# Nanobody variants against an Xre/MbcA/ParS-like antitoxin

The starting design is a 122-residue nanobody: QVQLVESGGGLVQAGGSLRLSCAASGRTSGLSGMAWFRRAPGKEREFVAAITWTEGTTYYTDSVKGRFTISRDHAKNTVSLQMNSLRPEDTAVYYCAAKTLRIPTGELTISWGQGTRVTVSA

Its target is an antitoxin Xre/MbcA/ParS-like toxin-binding domain-containing protein from Alphaproteobacteria: MAGSPKAVKGTVGTRRSSRTGHLASGQFSLAGSGSFVMRFMDTGGIVDVDRVADAFHMSKGQLAETAGLGAATVSKADRRTSPRAQTRVTEMLEIISRIREWAGGEAQAMAWYRSQPIPALDGRTPEALVKSGKAGAVRDYLDHLALGGFA

Here is the predicted structure of the unmutated complex.
């Protein structure tokens, strides 16, 4: 067989698309039913930056750098709940949620996210790709890892 | 080392339905996806359907799209294949496969079940 099987061209399986529709202020909702990301949400469905920083043993400054946000953005209540801040932190958490069992745990997944160059993506790390608006490229790469090589 | 046990095969008339199940046990951490393959008499094993473990994204070969549905149950480490509108050409031994993945290296392992026979009579 000349290489790994690819997904059938033009065929996309049923993907359950879900959004948390209970955001009080029209903030972006978390896609999917992942309980991992929900661990970090307050009662209004907003990701709590302090909970994320605590869970990964990071300062708020370190979290800001990892998510590609300014330090003031994560320290100020009105800025940390902004659509941009919520999108970046959510994208990071979704990627970590996908890989944490592959990495052997949450700390290992964060280390991978921050530090592992991806040769197929010009040696950039997942962190660098998400910070540059290319979270989609990381998600596509993870789909390839998950199912590529079935032969 | 993942161990896979298939069930649900049998004899069914054309137009009928069967549900295959596959339970993964052993060292299942790192499970990235599961798939069904089939081997008809005298033919090579071919891909039928796959599902990503975390996100539940599905893929199907063209000949089964719209008739077969793959699903997974995280709590039981099982994957199922609901096969509707069965045809005689679906007759085959159906194999469950599981992929485990380790990062950062990207090393992968594919484990296979022993298969379950499906016979679709005219």
């Amino acid at each position: 067989m000349a290489g790994s099987p690819k997904a059938v061209k033009g065929t996309v399986g049923t993907r359950r698309s879900s959004r948390t529709g209970h955001l009080a202020s029209g903030q972006f909702s978390l896609a999917g039913s992942g309980s991992f990301v929900m661990r970090f949400m307050d009662t209004g469905g907003i990701v709590d930056v302090d909970r994320v920083a605590d869970a990964f043993h990071m300062s708020k400054g370190q979290l800001a750098e990892t998510a590609g946000l300014g330090a003031a953005t994560v320290s100020k209540a009105d800025r940390r709940t902004s659509p941009r801040a919520q999108t970046r932190v959510t994208e990071m958490l979704e990627i970590i949620s996908r890989i944490r069992e592959w990495a052997g745990g949450e700390a290992q997944a964060m280390a991978w996210y921050r530090s592992q160059p991806i040769p197929a993506l010009d040696g950039r790390t997942p962190e660098a790709l998400v910070k540059s608006g290319k979270a989609g490229a990381v998600r596509d790469y993870l789909d390839h890892l998950a199912l590529g090589g079935f032969a | 080392q993942v161990q896979l046990v298939e069930s649900g095969g049998g004899l069914v008339q054309a137009g009928g339905s069967l549900r295959l199940s596959c339970a993964a046990s052993g060292r299942t951490s790192g499970l990235s996806g599961m798939a069904w393959f089939r081997r008809a008499p005298g033919k090579e094993r071919e891909f039928v359907a796959a599902i990503t473990w975390t996100e539940g994204t599905t893929y199907y070969t063209d000949s089964v799209k719209g008739r077969f549905t793959i699903s997974r149950d995280h709590a039981k480490n099982t994957v199922s294949l609901q096969m509707n509108s069965l045809r005689p050409e679906d007759t085959a031994v159906y194999y469950c496969a599981a992929k485990t993945l380790r990062i950062p290296t990207g090393e992968l392992t594919i484990s296979w079940g022993q298969g379950t026979r499906v016979t679709v009579s005219a």

Nothing was tested at the bench, so all structures and effects on binding are a model's predictions. Numbering is sequential along each chain and follows no antibody scheme.

The nanobody's three binding loops (CDRs) meet helical stretches around target Trp102 and Ala146. CDR1 lies against both residues, CDR2 against target Arg98 and Leu147, and CDR3 reaches from target Trp102 to Phe150, in a loop near the chain's end.

1. Binder Gly30, in CDR1, only grazes target Glu101 and Trp102. What does Gly30Arg do? It is expected to enhance affinity and becomes the running best. The arginine hydrogen-bonds to the backbone of both residues, which probably anchors the loop. The pose also shifts, bringing binder His74 against target Ala31.

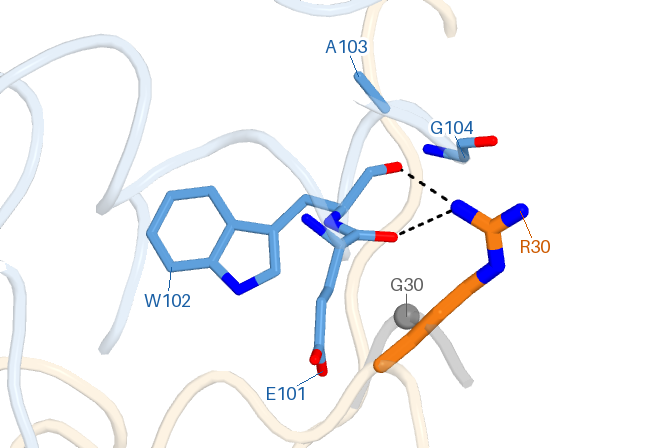
Gly30Arg, with the old residue gray, the new one orange, and target Glu101, Trp102, Ala103 and Gly104 blue. Only one of the repeated predictions is pictured each time, with dashes for its possible hydrogen bonds; the text counts only contacts that most of the models share.

2. Binder Ser32 rests on target Trp102 and Ala146 and hydrogen-bonds to the latter's backbone. How does Ser32Ile compare? This edit is expected to reduce affinity. Isoleucine reaches target Leu145 but loses the hydrogen bond, and in the shifted pose binder Arg30 releases target Glu101, while binder Ala50 and Tyr59 leave target Leu147. A small hydroxyl side chain seems the better fit.

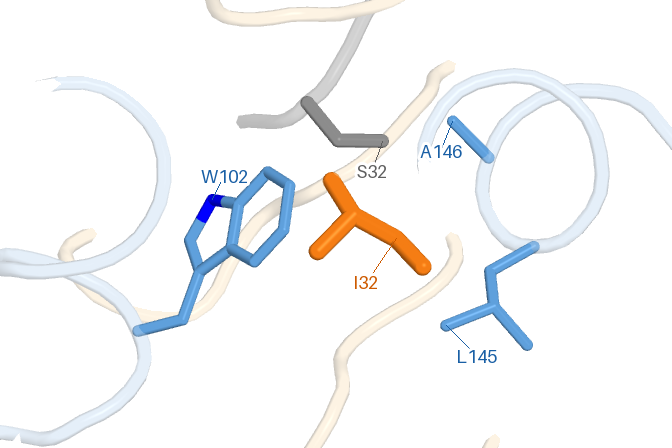
Ser32Ile beside target Trp102, Leu145 and Ala146.

3. Binder Thr57, in CDR2, brushes target Asp143, while Ile103, in CDR3, nestles among target Ile99, Trp102, Ala103 and Trp112. What follows from Thr57Leu + Ile103Phe? The pair is expected to reduce affinity sharply, and no reliable pose emerges. The ring may crowd its pocket, but either edit could be responsible.

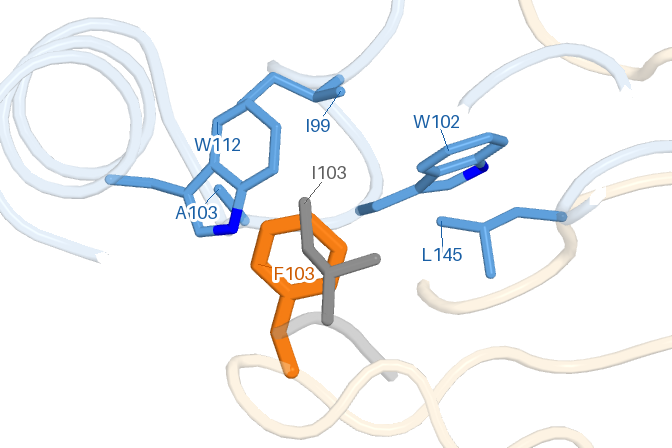
Ile103Phe among target Ile99, Trp102, Ala103 and Trp112.

4. Besides occupying that pocket, binder Ile103 shares a backbone hydrogen bond with target Trp102. What about Ile103Val alone? It is expected to reduce affinity greatly, leaving the binder's placement uncertain. Valine is just one carbon smaller, which suggests that this hydrophobic pocket needs to be filled closely.

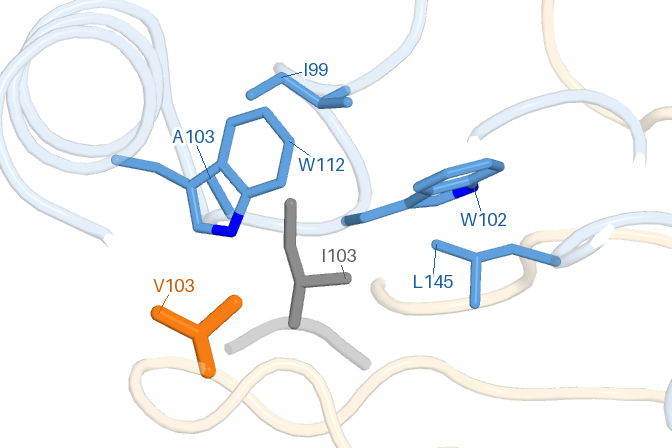
Ile103Val among target Ile99, Trp102, Ala103 and Trp112.

5. Binder Lys99, in CDR3, hydrogen-bonds to the backbone of target Leu145 and Gly148 and lies along Ala146, Gly148 and Phe150. How does Lys99His fare? Histidine is expected to reduce affinity severely, with no dependable pose. It probably lacks the reach and steady positive charge that suit those backbone carbonyls.

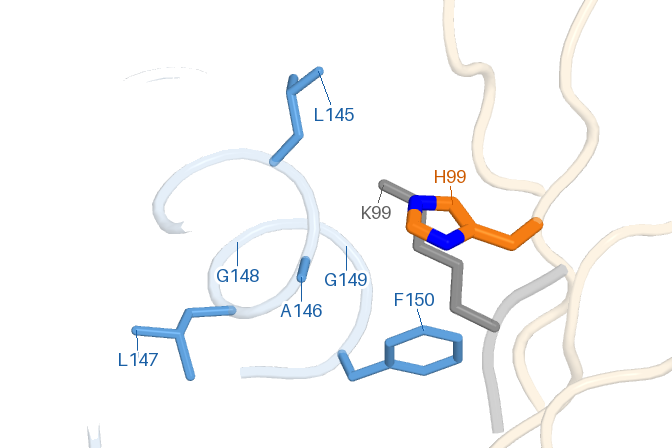
Lys99His beside target Leu145 through Phe150.

6. With the same contacts in play, what does Lys99Asp do? It is expected to reduce affinity by a wide margin, and the complex is poorly defined. A short, negative side chain cannot donate lysine's hydrogen bonds and may repel the carbonyl oxygens.

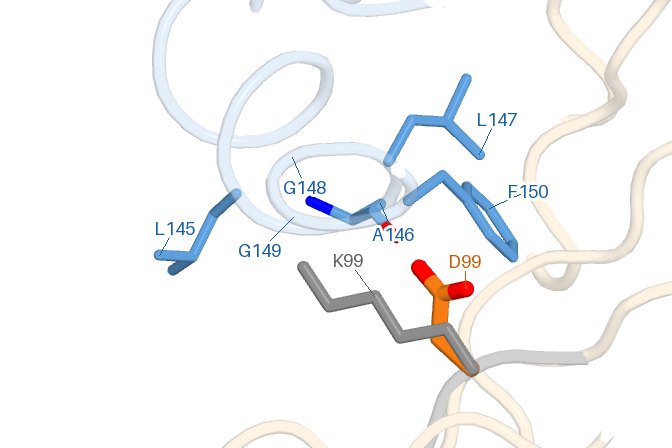
Lys99Asp laid onto the earlier pose, beside target Leu145 through Phe150.

7. Binder Met34, in CDR1, has only marginal contact with target Leu147 and Phe150. What comes of Met34Lys? The edit is expected to reduce affinity steeply and yields no trustworthy pose. The target contacts do not explain this, though methionine may support the nanobody's own core, where a charge would be costly.

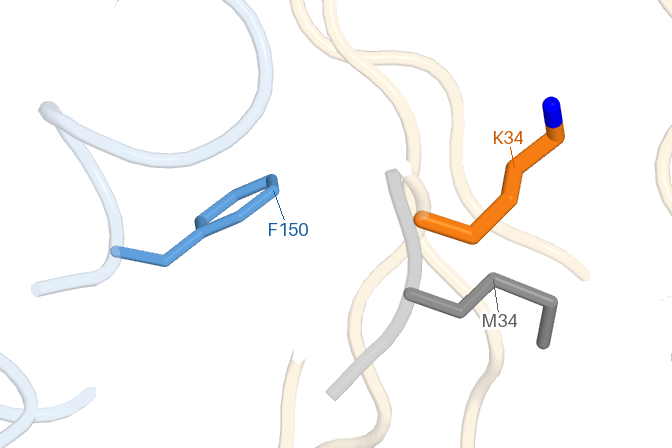
Met34Lys near target Phe150.

8. Binder Glu55, in CDR2, hydrogen-bonds to target Ser33 and leans on Arg98. Does Glu55Asp matter? It is expected to reduce affinity greatly, and the binder cannot be placed with confidence. Aspartate holds the same charge closer to the backbone, where it may be harder to accommodate.

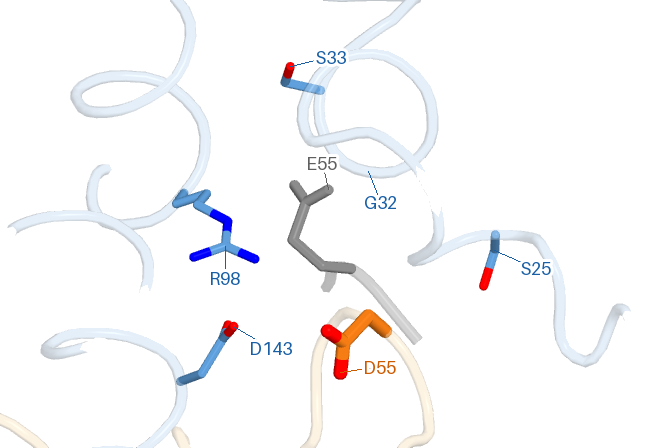
Glu55Asp near target Ser33, Arg98 and Asp143.

9. Binder Leu31, in CDR1, hydrogen-bonds through its backbone to target Trp102, and Leu108, in CDR3, skims target Gly148. What is the effect of Leu31Phe + Leu108Tyr? Together they are expected to enhance affinity, and both join the running best. In a shifted pose, Phe31 keeps the backbone bond and Tyr108 lies against target Gly149. The broad tyrosine ring may cover that loop better, but neither edit was tried alone.

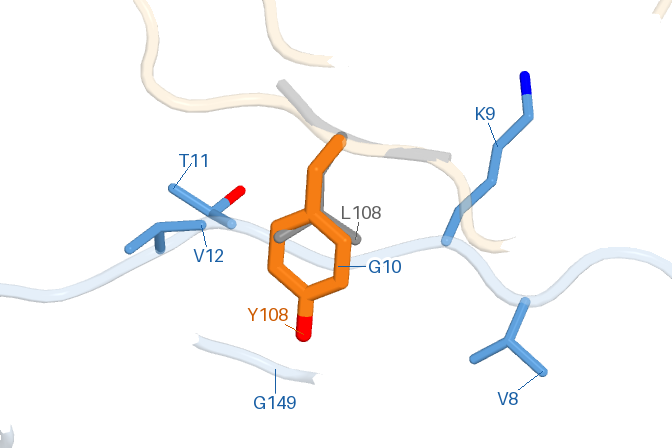
Leu108Tyr near target Val8 through Val12 and Gly149, with the old binder laid onto the new pose.

10. Binder Glu55 now forms a salt bridge with target Arg98, alongside its hydrogen bond to target Ser33. How does Glu55Ala compare? It is expected to enhance affinity greatly and is carried forward. Alanine still touches Arg98, and the pose moves so that binder Thr57 hydrogen-bonds to target Asp143 and binder Tyr108 meets target Lys9. Removing the acid may let CDR2 settle near the negative Asp143, which would also fit aspartate's poor showing.

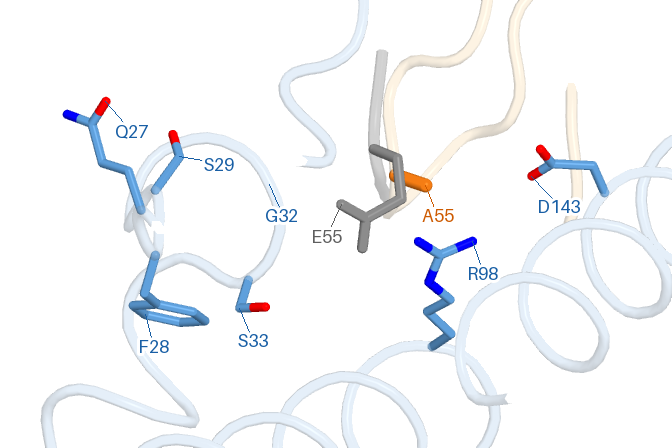
Glu55Ala near target Ser33, Arg98 and Asp143.

11. Binder Pro104, in CDR3, lightly touches target Trp112 and Gln116. What happens with Pro104Arg? Arginine is expected to reduce affinity and finds no lasting partner. As the pose shifts, binder Ile103 reaches target Leu145 and binder Gly106 bonds to the backbone of target Val12, but Tyr108 leaves target Lys9. Proline's stiffness may help shape the loop.

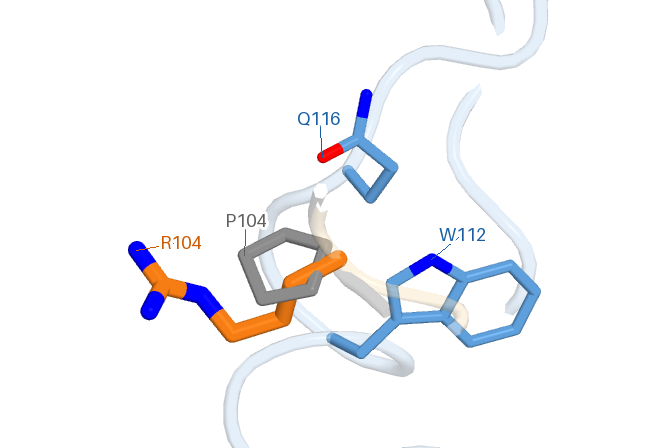
Pro104Arg near target Trp112 and Gln116.

12. Binder Gly33, in CDR1, grazes target Ala146, Leu147 and Phe150, while Thr52, in CDR2, sits against target Asp143, Ala146 and Leu147. What does Gly33Ala + Thr52Val bring? Predicted affinity is about unchanged, so the running best stands. Val52 keeps threonine's partners, Ala33 meets target Phe150, and binder Ile110 reaches target Gly149. The shifted pose also parts binder Ala50 from target Leu147 and binder Ala55 from target Arg98, so gains and losses may cancel.

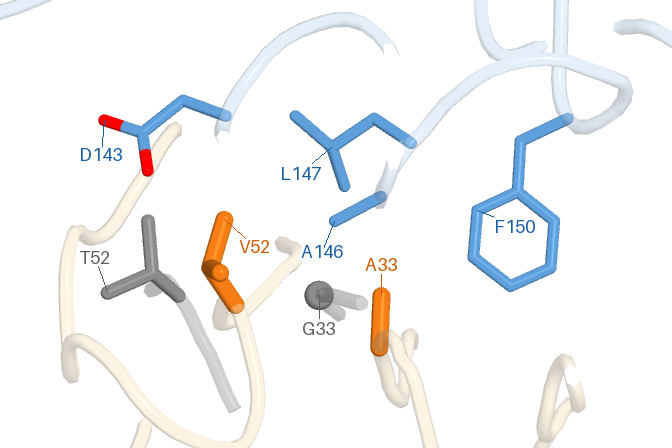
Gly33Ala + Thr52Val beside target Asp143, Ala146, Leu147 and Phe150.

13. Binder Lys99 still bonds to the target backbone while lying against target Phe150. How does Lys99Phe fare? The ring is expected to reduce affinity drastically, and no credible pose results. Taken with histidine and aspartate, this suggests that the site depends on lysine's long reach and charged, hydrogen-bonding tip.

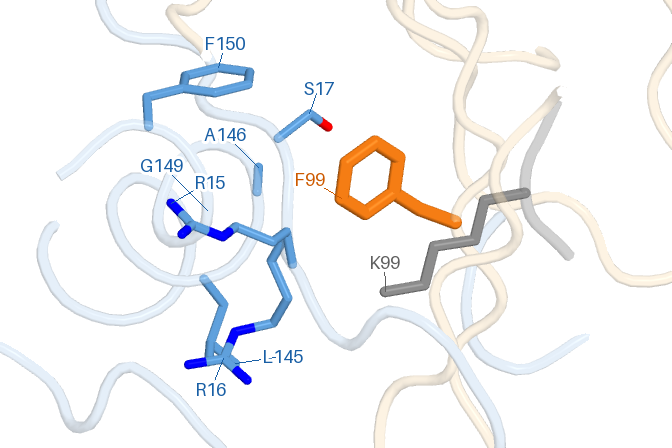
Lys99Phe near target Leu145, Ala146, Gly149 and Phe150.

14. Binder Ile110, in CDR3, contacts target Val8 and Phe150. What does Ile110Tyr do? It is expected to reduce affinity. Tyrosine hydrogen-bonds to the backbone of target Gly148, Gly149 and Phe150, and the shifted pose brings binder Arg45 to target Pro5. However, the Val8 contact disappears and binder Tyr108 leaves Gly149, so the new bonds may not repay the lost packing.

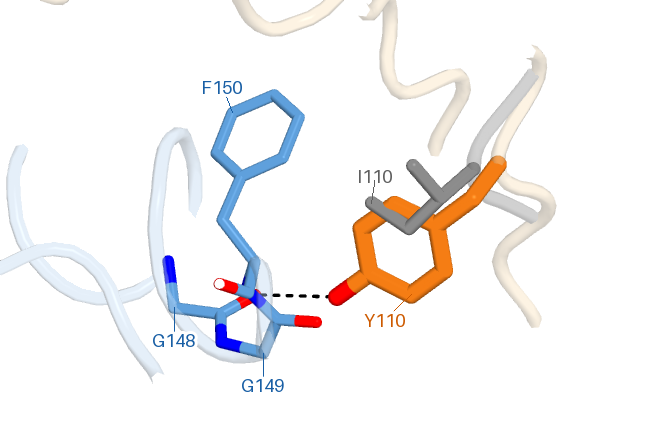
Ile110Tyr beside target Gly148, Gly149 and Phe150, with the old binder laid onto the new pose.

15. Binder Ser111, in CDR3, scarcely reaches target Pro5 and Lys6. Does Ser111Met make a difference? Affinity is expected to stay level, and the edit is dropped. Methionine merely brushes target Ala7, so the position is probably peripheral. Binder Gly106 and Tyr108 gain contact with target Val12, and binder Thr109 with target Lys9, without evident benefit.

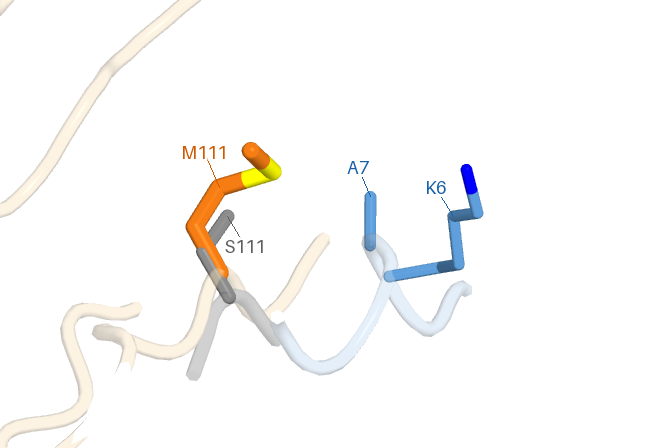
Ser111Met near target Lys6 and Ala7.

16. Binder Tyr59, in CDR2, rests against target Arg19 and Leu147. What about Tyr59Trp? Little change in affinity is predicted, and tyrosine stays. Tryptophan keeps Leu147 and trades Arg19 for target Thr20, Gly21 and Asp143, while the pose shifts and binder Tyr108 loses target Lys9. There appears to be room for either ring.

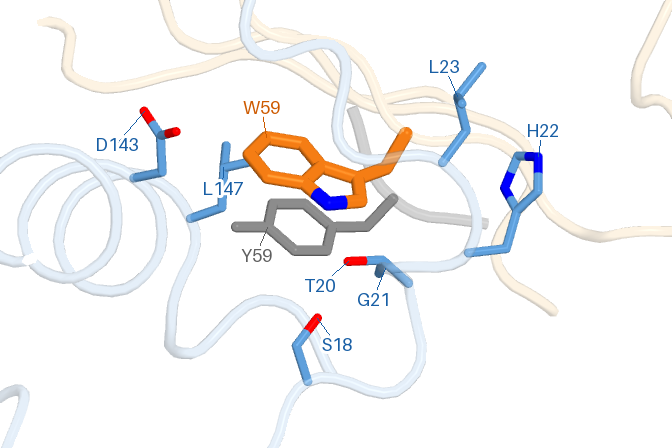
Tyr59Trp near target Thr20, Gly21, Asp143 and Leu147.

17. Binder Thr58, in CDR2, hydrogen-bonds to target Thr20 through both backbone and side chain. What follows from Thr58Ile? The edit is expected to leave affinity much the same and is not kept. Isoleucine holds no consistent target contact, which suggests that those bonds contribute little, perhaps because water can replace them.

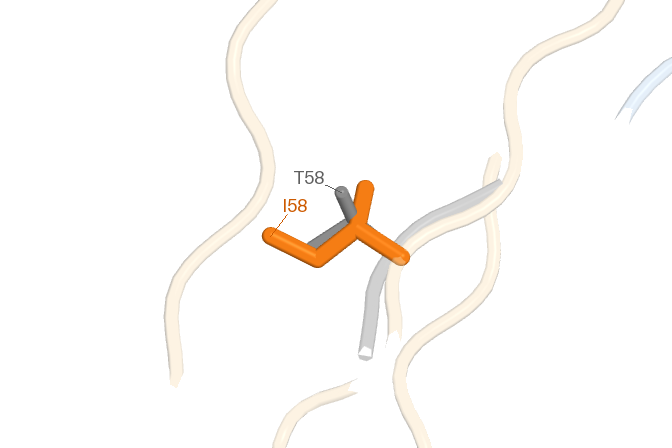
Thr58Ile, with the old binder laid onto the new pose and no target residue near enough to draw.

18. Binder Pro104 remains at the fringe of target Trp112 and Gln116. How does Pro104Thr compare? Threonine is expected to reduce affinity, although it touches target Ala103 and the altered pose brings binder Ile103 against target Leu145. As with arginine, the likely cost is the loss of proline's restraint on the loop.

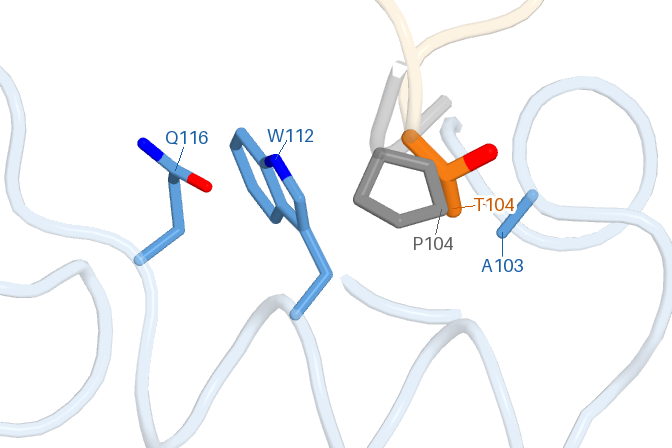
Pro104Thr near target Ala103, Trp112 and Gln116.

The best variant in the series is that of trial 10, which carries Gly30Arg + Leu31Phe + Glu55Ala + Leu108Tyr and is expected to enhance affinity greatly over the start. Its interface is modelled with confidence, and its sequence is: QVQLVESGGGLVQAGGSLRLSCAASGRTSRFSGMAWFRRAPGKEREFVAAITWTAGTTYYTDSVKGRFTISRDHAKNTVSLQMNSLRPEDTAVYYCAAKTLRIPTGEYTISWGQGTRVTVSA

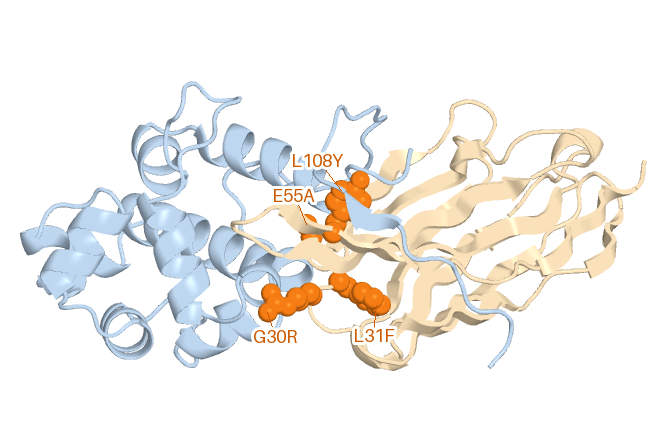
The final complex, with the target pale blue, the binder pale orange and the side chains that differ from the start as orange spheres.

The predictions favor a binder that holds both the target's Trp102 patch and its Leu145 to Phe150 stretch. At the first, they favor binder Ile103 to fill the hydrophobic pocket and Arg30 to bond to the target backbone. At the second, they favor the long, positive Lys99 and the small, polar Ser32 for backbone hydrogen bonds, with the nonpolar Ile110 against target Phe150. Around these, the preferred binder has a small, neutral Ala55, retains Met34 and Pro104, probably for shape, and carries Phe31 and Tyr108 as a pair.

Binder positions 33, 52, 58, 59 and 111 accept the edits tried without predicted gain. The predictions weigh against replacing Lys99 or Pro104, trimming Ile103, adding bulk at 32 or 110, and placing a positive charge at 34 or an acid at 55.